# Fitting a nanobody to the ribosomal silencing factor RsfS

How can a binder cover an oily, aromatic surface while also accommodating the charged side chains beside it? This site on the bacterial ribosomal silencing factor RsfS poses that problem: burying nonpolar groups is generally favorable, but taking water away from a charge is costly unless a partner replaces it. All structures and binding outcomes here are computational estimates, and none has been measured.

Target sequence: MSFSYQIAKKASKLAFSKKAEDILIIEIKDLTSISDYFVICTANSAIHAKTIYETILDGFISEEKPYRTEGLNNSSWIIMDYVNVVIHIFQEKERNYYSIERLWDDGNFEKFKNVE

Starting nanobody: QVQLQESGGGLVMTGGSLRLSCAVSGRTKGTGTIAWFRQAPGKEREFVSGMRWFADSTYSADSVKDRFTISRDKTKNTVYLQMNSLKPEDTAVYYCAAILRFSPEPLYGPEDYDYWGQGTQVTVSS

Modelled complex:
Amino acid sequence: MSFSYQIAKKASKLAFSKKAEDILIIEIKDLTSISDYFVICTANSAIHAKTIYETILDGFISEEKPYRTEGLNNSSWIIMDYVNVVIHIFQEKERNYYSIERLWDDGNFEKFKNVE
Amino acid sequence: QVQLQESGGGLVMTGGSLRLSCAVSGRTKGTGTIAWFRQAPGKEREFVSGMRWFADSTYSADSVKDRFTISRDKTKNTVYLQMNSLKPEDTAVYYCAAILRFSPEPLYGPEDYDYWGQGTQVTVSS
Repeated sequence: MSFSYQIAKKASKLAFSKKAEDILIIEIKDLTSISDYFVICTANSAIHAKTIYETILDGFISEEKPYRTEGLNNSSWIIMDYVNVVIHIFQEKERNYYSIERLWDDGNFEKFKNVE
Repeated sequence: QVQLQESGGGLVMTGGSLRLSCAVSGRTKGTGTIAWFRQAPGKEREFVSGMRWFADSTYSADSVKDRFTISRDKTKNTVYLQMNSLKPEDTAVYYCAAILRFSPEPLYGPEDYDYWGQGTQVTVSS
């Protein structure tokens, strides 16, 4: 299990702990050089999106800081860029409008489930 | 990785029109935004118009938003800048630029873009 995948799984677990919906891990390392993984999830409000953001940020506080964070002001689409893993937190309308996961139809998709 | 090639520049009279083309090639998967910038002699590069590659959303500088239109041809991997009602102050070298990341906000600064074309000269005469 790669280091980048472990980061993606940890981010997914943190998002799940705050009831993020439709959490998706996409492996893109063989398709592009921008990152190894996307983690995409859905929030039901700006406050919910910010909560997910803060939870992920705090969960990595002793390990890594994001290289770049965007979209916090209105929280309709928050990006946390950890270089090898990019986390996308969308409100539902923006998730559906941009549908960025469709760009990676030939990638490896994993729907996150919190299983034992 | 991404290569950009502008074309369509030239000399045009005030009030005329031009259409610039930007051919996009190379490893384009993951391209987030493609934008047009321009640089007049002695001035800094300034944002003109941009679009999200994946969602067809567009945005333009206030000074050109009612005269210039950015668009794309998905079958040719080409981005266009249609420039109407041209003025002498539109005279500049026009550059196509791209970035391989997604952004929830418009990207207006040249420092936000990693890949640049060679530029095409647009000259608007009185």

Numbering is sequential along each chain and follows no antibody scheme. At the start, binder Lys29 in the CDR1 loop pairs with target Asp106. In CDR2, Arg52, Phe54 and Ala55 gather around target Tyr98. In CDR3, Phe102 lies among largely nonpolar target side chains, while Arg101, Ser103 and Pro104 meet target Glu70. Every mutation is in the binder, and each variant is compared with the template, the best design so far.

## Lys29Phe

Q: What does Lys29Phe do in CDR1?

A: It is predicted to bind more weakly. Lysine forms a salt bridge with target Asp106, rests against Trp104 and makes backbone-mediated hydrogen bonds with Thr32 and Leu103. Phenylalanine finds no stable contact, probably because a neutral ring cannot replace the charged amine.

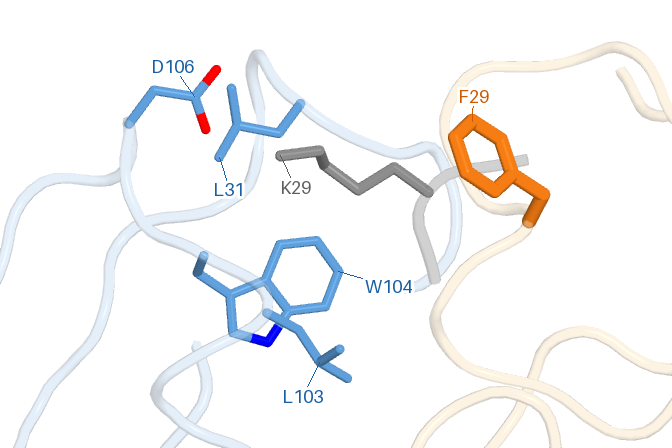
Lys29Phe is shown with the old side chain gray, the new one orange, and target Leu31, Leu103, Trp104 and Asp106 blue. Only one of the repeated predictions is pictured each time, with dashes for its possible hydrogen bonds; only those that persist from model to model count as bonds in the text.

## Arg101Gly and Ser103Gly

Q: How does CDR3 respond to Arg101Gly with Ser103Gly?

A: The variant ranks far lower. Both original side chains bond to target Glu70, and without them the nanobody cannot be placed reliably. Lost polar contacts or a floppier loop could be responsible.

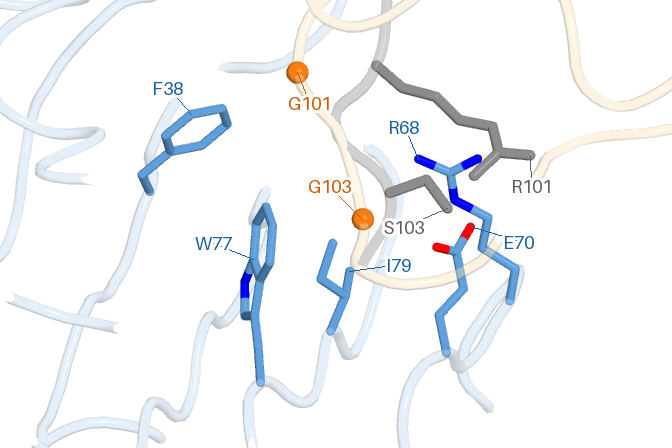
Arg101Gly and Ser103Gly appear with target Phe38, Arg68, Glu70, Trp77 and Ile79.

## Lys29Leu

Q: How does the aliphatic substitution Lys29Leu fare?

A: It is predicted to be severely damaging. No trustworthy bound arrangement emerges. Like phenylalanine, leucine cannot form a salt bridge with target Asp106, which suggests that nonpolar bulk is insufficient here.

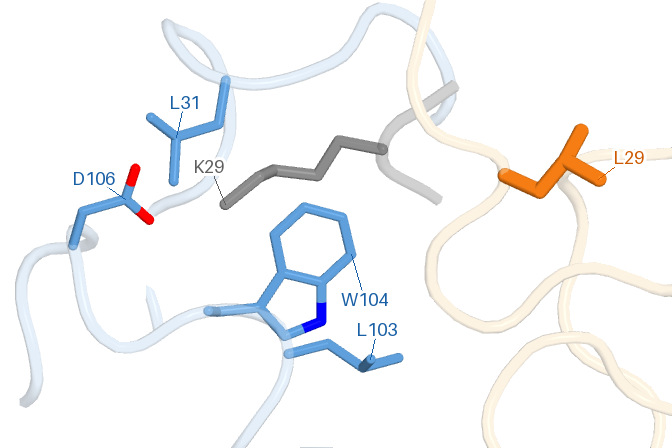
Lys29Leu is laid onto the template's pose beside target Leu31, Leu103, Trp104 and Asp106.

## Phe102Leu

Q: What happens when Phe102Leu removes a CDR3 ring?

A: The mutation is predicted to be tolerated, ranking about level, so the template stays. Leucine still touches target Trp77, Ile100 and Leu103 but loses Phe38, His88 and Trp104. The remaining hydrophobic contact apparently suffices.

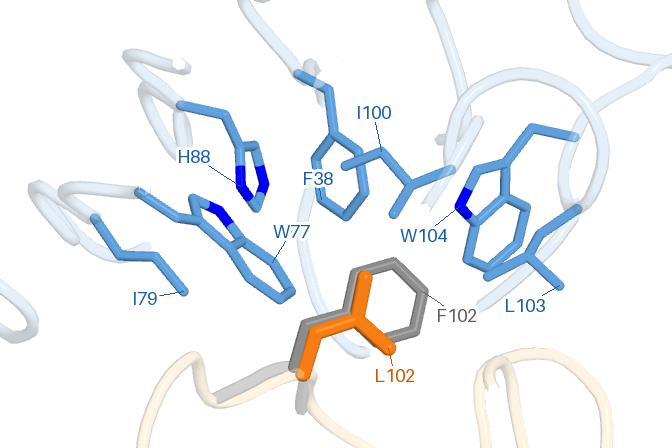
Phe102Leu is drawn among target residues including Phe38, Trp77, His88, Ile100 and Leu103.

## Arg101Gln

Q: What follows from neutralizing a charge with Arg101Gln?

A: The variant ranks worse. Arginine sits near the like charge of target Arg68 but forms a salt bridge with Glu70. Glutamine stays against Arg68 and loses that bridge, while binder Ser103 loses its hydrogen bond to Glu70. These losses seem to outweigh any relief from repulsion.

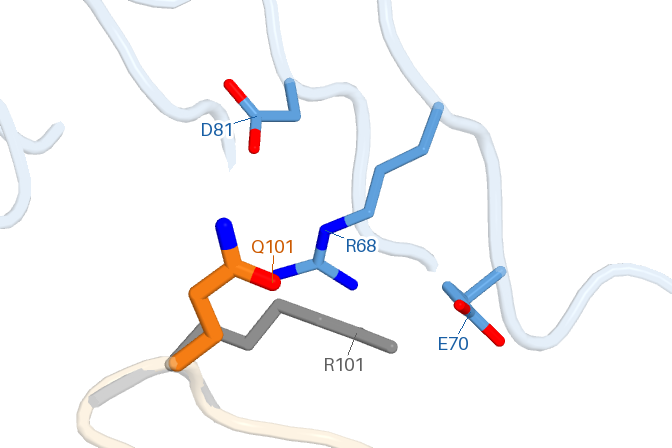
Arg101Gln is shown near target Arg68, Glu70 and Asp81.

## Pro104Val

Q: What is the effect of Pro104Val in CDR3?

A: The variant is predicted to bind more tightly and becomes the template. Valine keeps proline's contacts with target Glu70, Gly71, Trp77 and Ile79, and adds a backbone hydrogen bond to Glu70. Binder Phe102 and Glu105 gain backbone bonds to target Arg68 and Glu70, respectively, although binder Arg52 loses its bond to target Tyr98. Proline lacks an amide hydrogen and restricts the backbone, so replacing it plausibly lets the loop pair with the target strand.

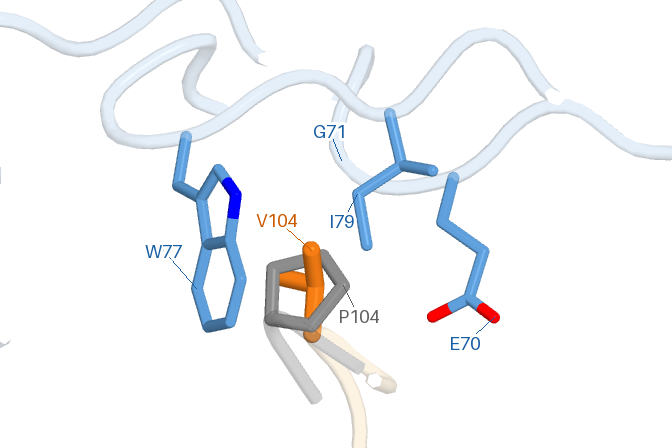
Pro104Val appears beside target Glu70, Gly71, Trp77 and Ile79.

## Ser57Met and Arg101Ser

Q: Where does Ser57Met with Arg101Ser rank?

A: It ranks much lower, with no dependable placement on the target. In the template, Ser57 in CDR2 only grazes target Tyr97, while Arg101 reaches Arg68 and Glu70. Serine may be too short to substitute at 101, but either mutation could be responsible.

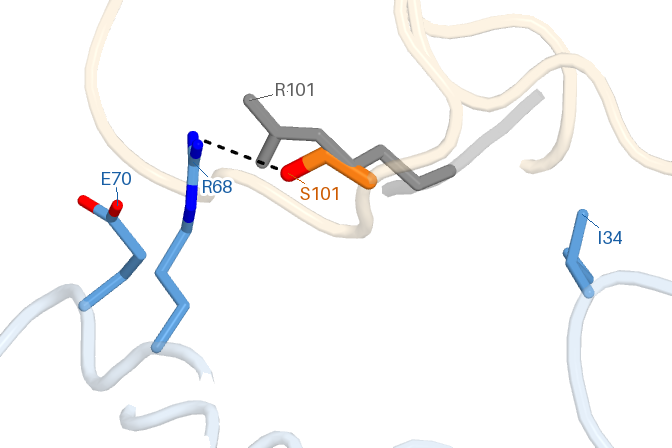
Arg101Ser is drawn with target Ile34, Arg68 and Glu70.

## Thr31Ile and Ser103His

Q: What comes of pairing Thr31Ile with Ser103His?

A: The pair is predicted to be advantageous, and both mutations enter the template. Binder position 31 has no lasting contact before or after. His103 trades serine's hydrogen bond to target Glu70 for glancing contact with Arg68, Glu70, Trp77 and Ile79. Binder Arg101 and Glu105 also lose their bonds to Glu70. The contacts do not explain the gain.

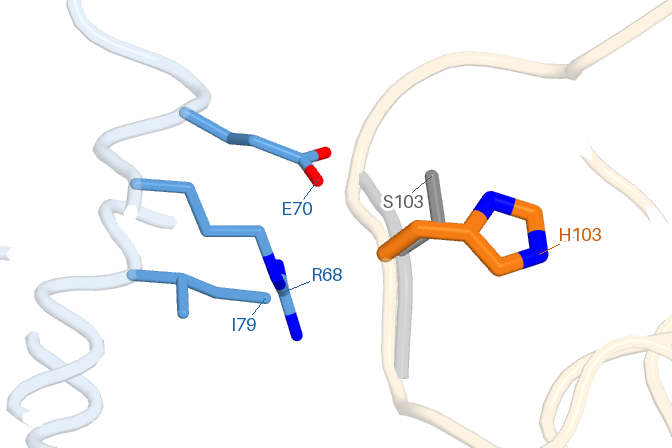
Ser103His is shown beside target Arg68, Glu70 and Ile79.

## Arg27Leu and Phe102Val

Q: How do Arg27Leu and Phe102Val fare together?

A: They are expected to hurt. In CDR1, leucine loses arginine's hydrogen bond to the backbone of target Leu31. Val102 keeps the backbone bond to target Arg68 and touches Trp77 and His88, but no longer reaches Phe38, Ile100 or Leu103. Either loss could matter.

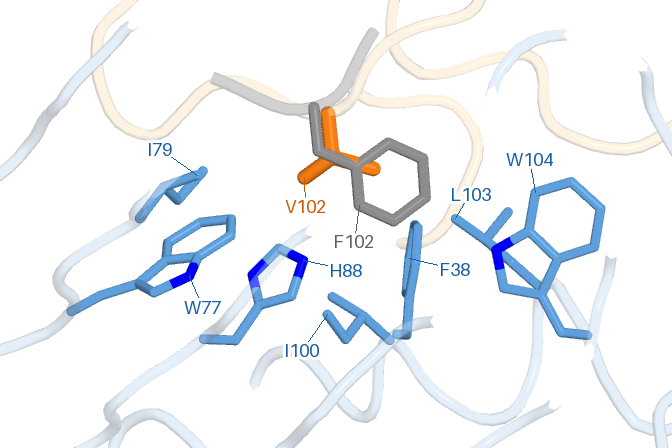
Phe102Val appears among target residues including Phe38, Trp77, His88, Ile100 and Leu103.

## Lys29Arg and Ser57Tyr

Q: What do Lys29Arg and Ser57Tyr bring?

A: The variant ranks about the same and is not carried forward. Arginine preserves the contacts with target Thr32, Trp104 and Asp106 and adds a hydrogen bond to the Leu103 backbone, consistent with a preference for positive charge here. Tyr57, like serine, merely brushes target Tyr97.

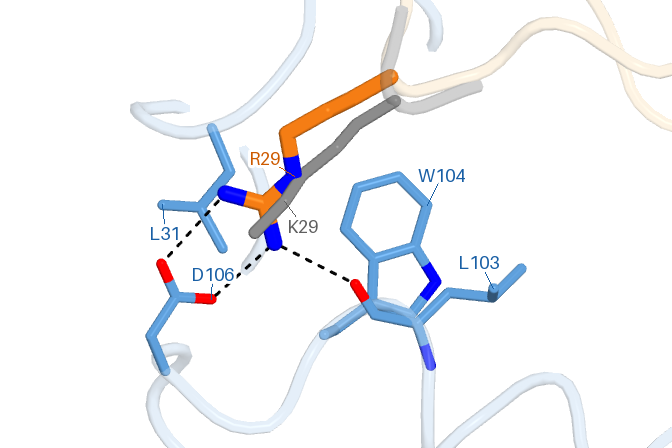
Lys29Arg is drawn with target Leu31, Leu103, Trp104 and Asp106.

## Phe102Leu and Val104Ala

Q: What happens when Phe102Leu and Val104Ala trim CDR3 side chains?

A: The variant is predicted to bind more weakly. Leu102 retains the ring's contacts, while Ala104 keeps its backbone bond but no longer nestles against target Glu70 and Gly71. Since Phe102Leu is tolerated on an earlier template, alanine is the likelier cause, though it is not tested alone.

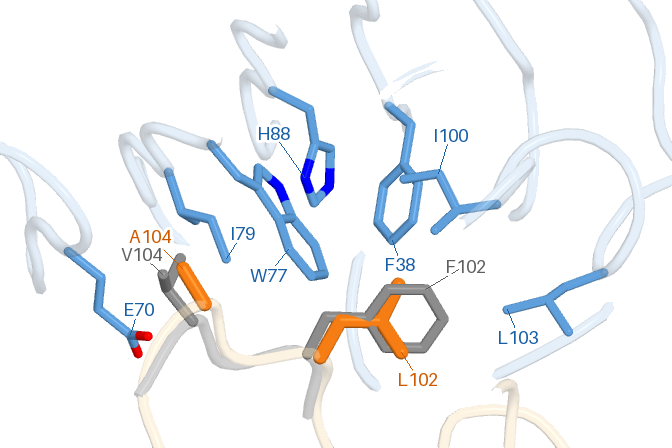
Phe102Leu and Val104Ala appear with target residues including Phe38, Glu70, Trp77 and Ile79.

## Arg52Ile and Arg101Gln

Q: How does the template respond to Arg52Ile with Arg101Gln?

A: This variant ranks far worse. Ile52 loses arginine's light contact with target Trp77 and Tyr98. Gln101 lies against target Ile34 instead of Arg68, which binder His103 now engages. Binder Arg27 and Lys29 also lose hydrogen bonds, suggesting a wider shift that cannot be assigned to either mutation.

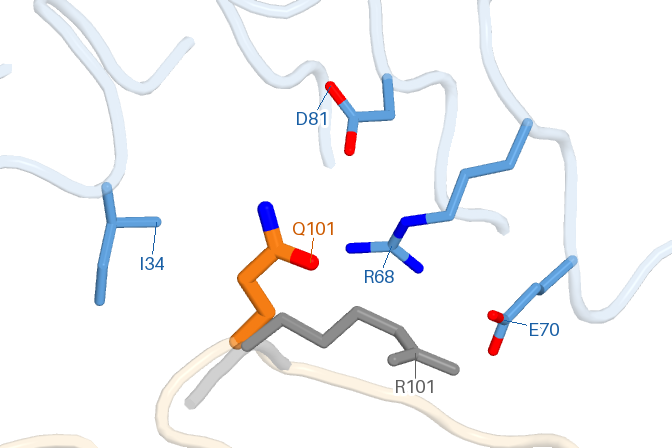
Arg101Gln is shown with target Ile34, Arg68, Glu70 and Asp81.

## Ser57Asn and Arg101Gln

Q: How does the template respond to Ser57Asn with Arg101Gln?

A: This variant ranks higher and becomes the template. Gln101 hydrogen-bonds to target Arg68, replacing a like-charge encounter, and binder His103 also settles against Arg68. Asn57 only skims target Tyr97 and Tyr98. Here, unlike at the start, Arg101 has no salt bridge to lose, which may make glutamine a better trade. Neither mutation's share is isolated.

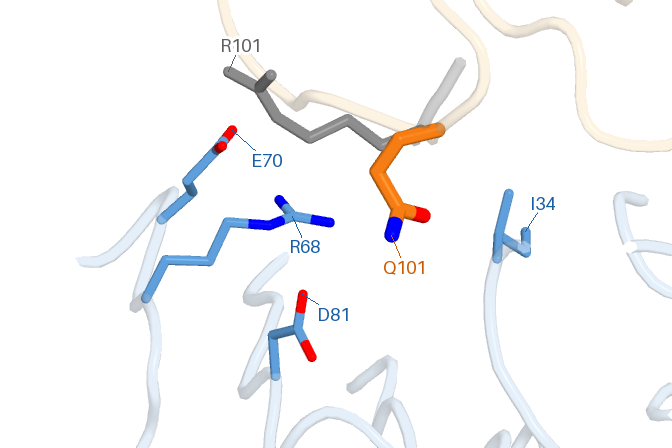
Arg101Gln appears beside target Ile34, Arg68, Glu70 and Asp81.

## Phe54Trp and His103Val

Q: What results from Phe54Trp with His103Val?

A: The pair is expected to hurt greatly. Trp54 keeps the contacts with target Trp77, Tyr98, Ile100 and Leu103 and hydrogen-bonds to the Tyr98 backbone, but binder Ala55 loses touch with Tyr98. Val103 gives up histidine's hydrogen bond to target Glu70 and its contact with Arg68. Both the larger ring and the lost polarity may contribute.

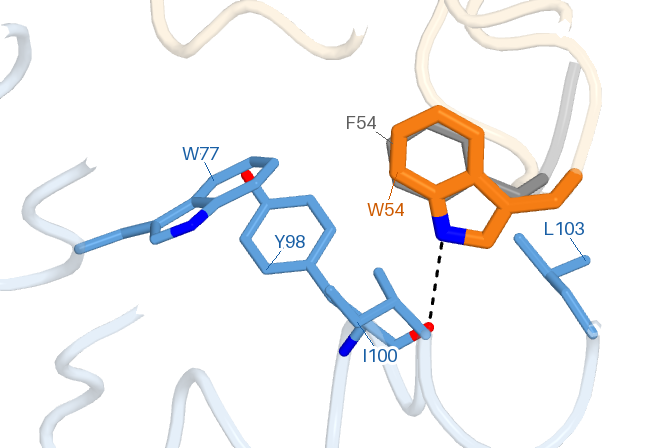
Phe54Trp is drawn among target Trp77, Tyr98, Ile100 and Leu103.

## Phe54Trp and Ala55Val

Q: What if Phe54Trp comes with Ala55Val?

A: Binding is predicted to be weaker. Trp54 again adds its hydrogen bond, and Val55 keeps alanine's contact with target Tyr98, but binder Lys29 loses its backbone bond to target Thr32. Extra bulk may nudge the nanobody aside, though the local contacts show no clear defect.

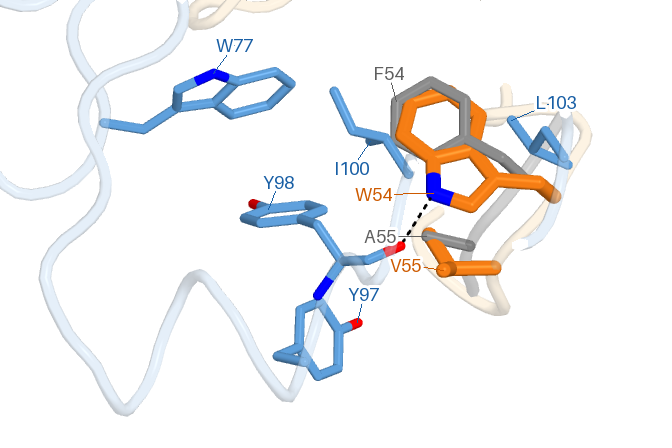
Phe54Trp and Ala55Val appear with target Trp77, Tyr97, Tyr98, Ile100 and Leu103.

## Phe54Gly and Leu100Gln

Q: How do Phe54Gly and Leu100Gln affect the design?

A: They are predicted to be damaging. Glycine gives up the ring's contacts with target Trp77, Tyr98 and Ile100 and scarcely reaches Leu103. Binder Leu100 rests on target Ile34, which glutamine only grazes. Reduced hydrophobic burial is a likely explanation.

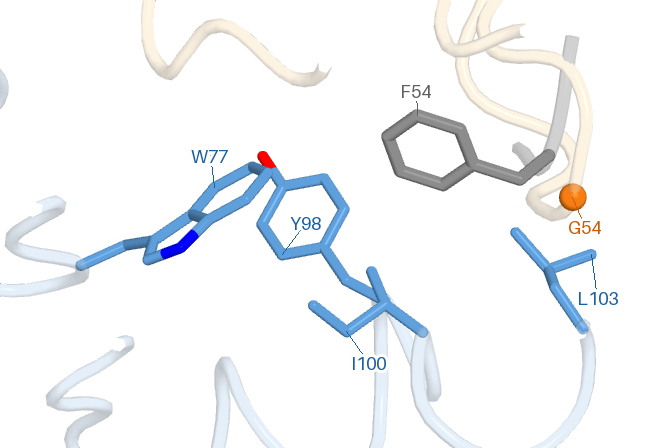
Phe54Gly is shown beside target Trp77, Tyr98, Ile100 and Leu103.

## Gly30Met and Asn57Met

Q: Where do Gly30Met and Asn57Met leave the design?

A: It ranks far lower. Faint contacts become firm ones, Met30 with target Ile34 and Met57 with target Tyr97. However, binder Lys29 loses its backbone bond to target Thr32, and binder His103 leaves target Arg68. The new packing may come at the expense of the overall fit.

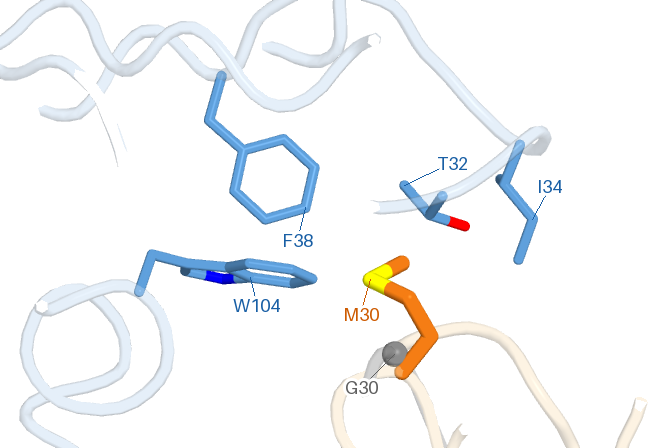
Gly30Met is drawn with target Thr32, Ile34, Phe38 and Trp104.

## Asn57Leu

Q: What does Asn57Leu do by itself?

A: The variant is predicted to bind much more weakly. Leucine settles against target Tyr97, while binder Lys29 loses its bond to target Thr32, and binder Arg52 and Gln101 lose packing against target Tyr98 and Arg68, respectively. Close contact with Tyr97 may pull the binder out of position. That would fit the poor methionine variants as well as serine, asparagine and tyrosine, which touch only lightly.

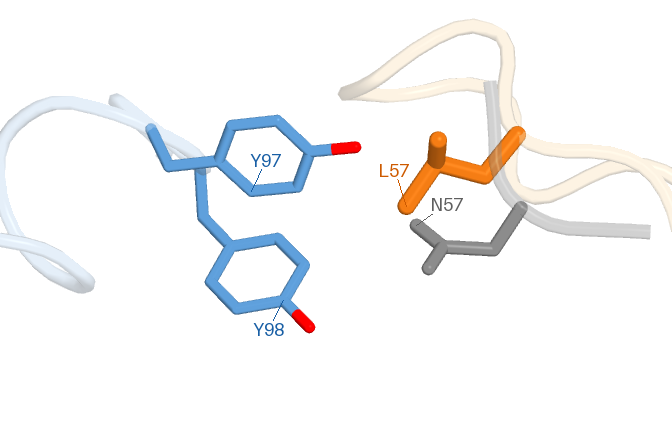
Asn57Leu appears next to target Tyr97 and Tyr98.

## The resulting design

The best design carries Thr31Ile, Ser57Asn, Arg101Gln, Ser103His and Pro104Val. It ranks far better than the starting nanobody, and its interface is predicted with confidence.

Final sequence: QVQLQESGGGLVMTGGSLRLSCAVSGRTKGIGTIAWFRQAPGKEREFVSGMRWFADNTYSADSVKDRFTISRDKTKNTVYLQMNSLKPEDTAVYYCAAILQFHVEPLYGPEDYDYWGQGTQVTVSS

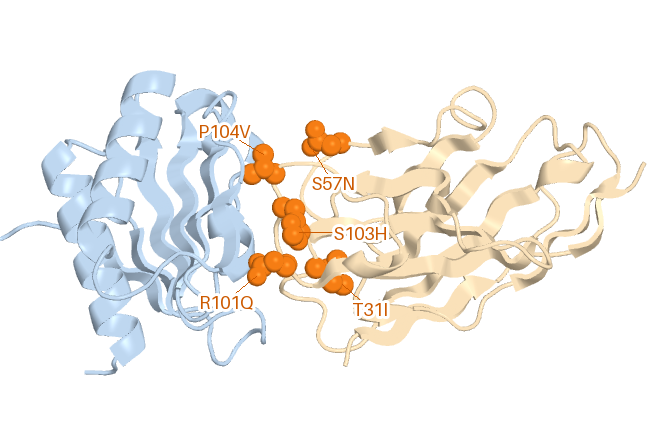
The whole final complex shows the target in pale blue, the binder in pale orange and the side chains that differ from the start as orange spheres.

## What RsfS wants from a binder

The predictions favor a positive side chain, lysine or arginine, at binder position 29, facing target Asp106. Over the nonpolar surface around target Trp77, Ile100 and Leu103, they favor phenylalanine at binder position 54 and phenylalanine or leucine at 102. Binder Arg52, Ala55 and Leu100 supply flanking contacts, though none is tested alone.

Along the target strand bearing Arg68 and Glu70, the clearest preference is for binder Val104, which offers both backbone hydrogen bonding and packing. Polar Gln101 and His103 suit the same stretch, but each arrives with another mutation, and glutamine's value depends on its surroundings.

The predictions disfavor nonpolar residues at binder position 29 and leucine at 57, where a small polar residue is the safer choice. Paired mutations also caution against methionine at 57, glycine or tryptophan at 54, and very small side chains at 101 or 104. A new local contact is best judged alongside what the other loops lose.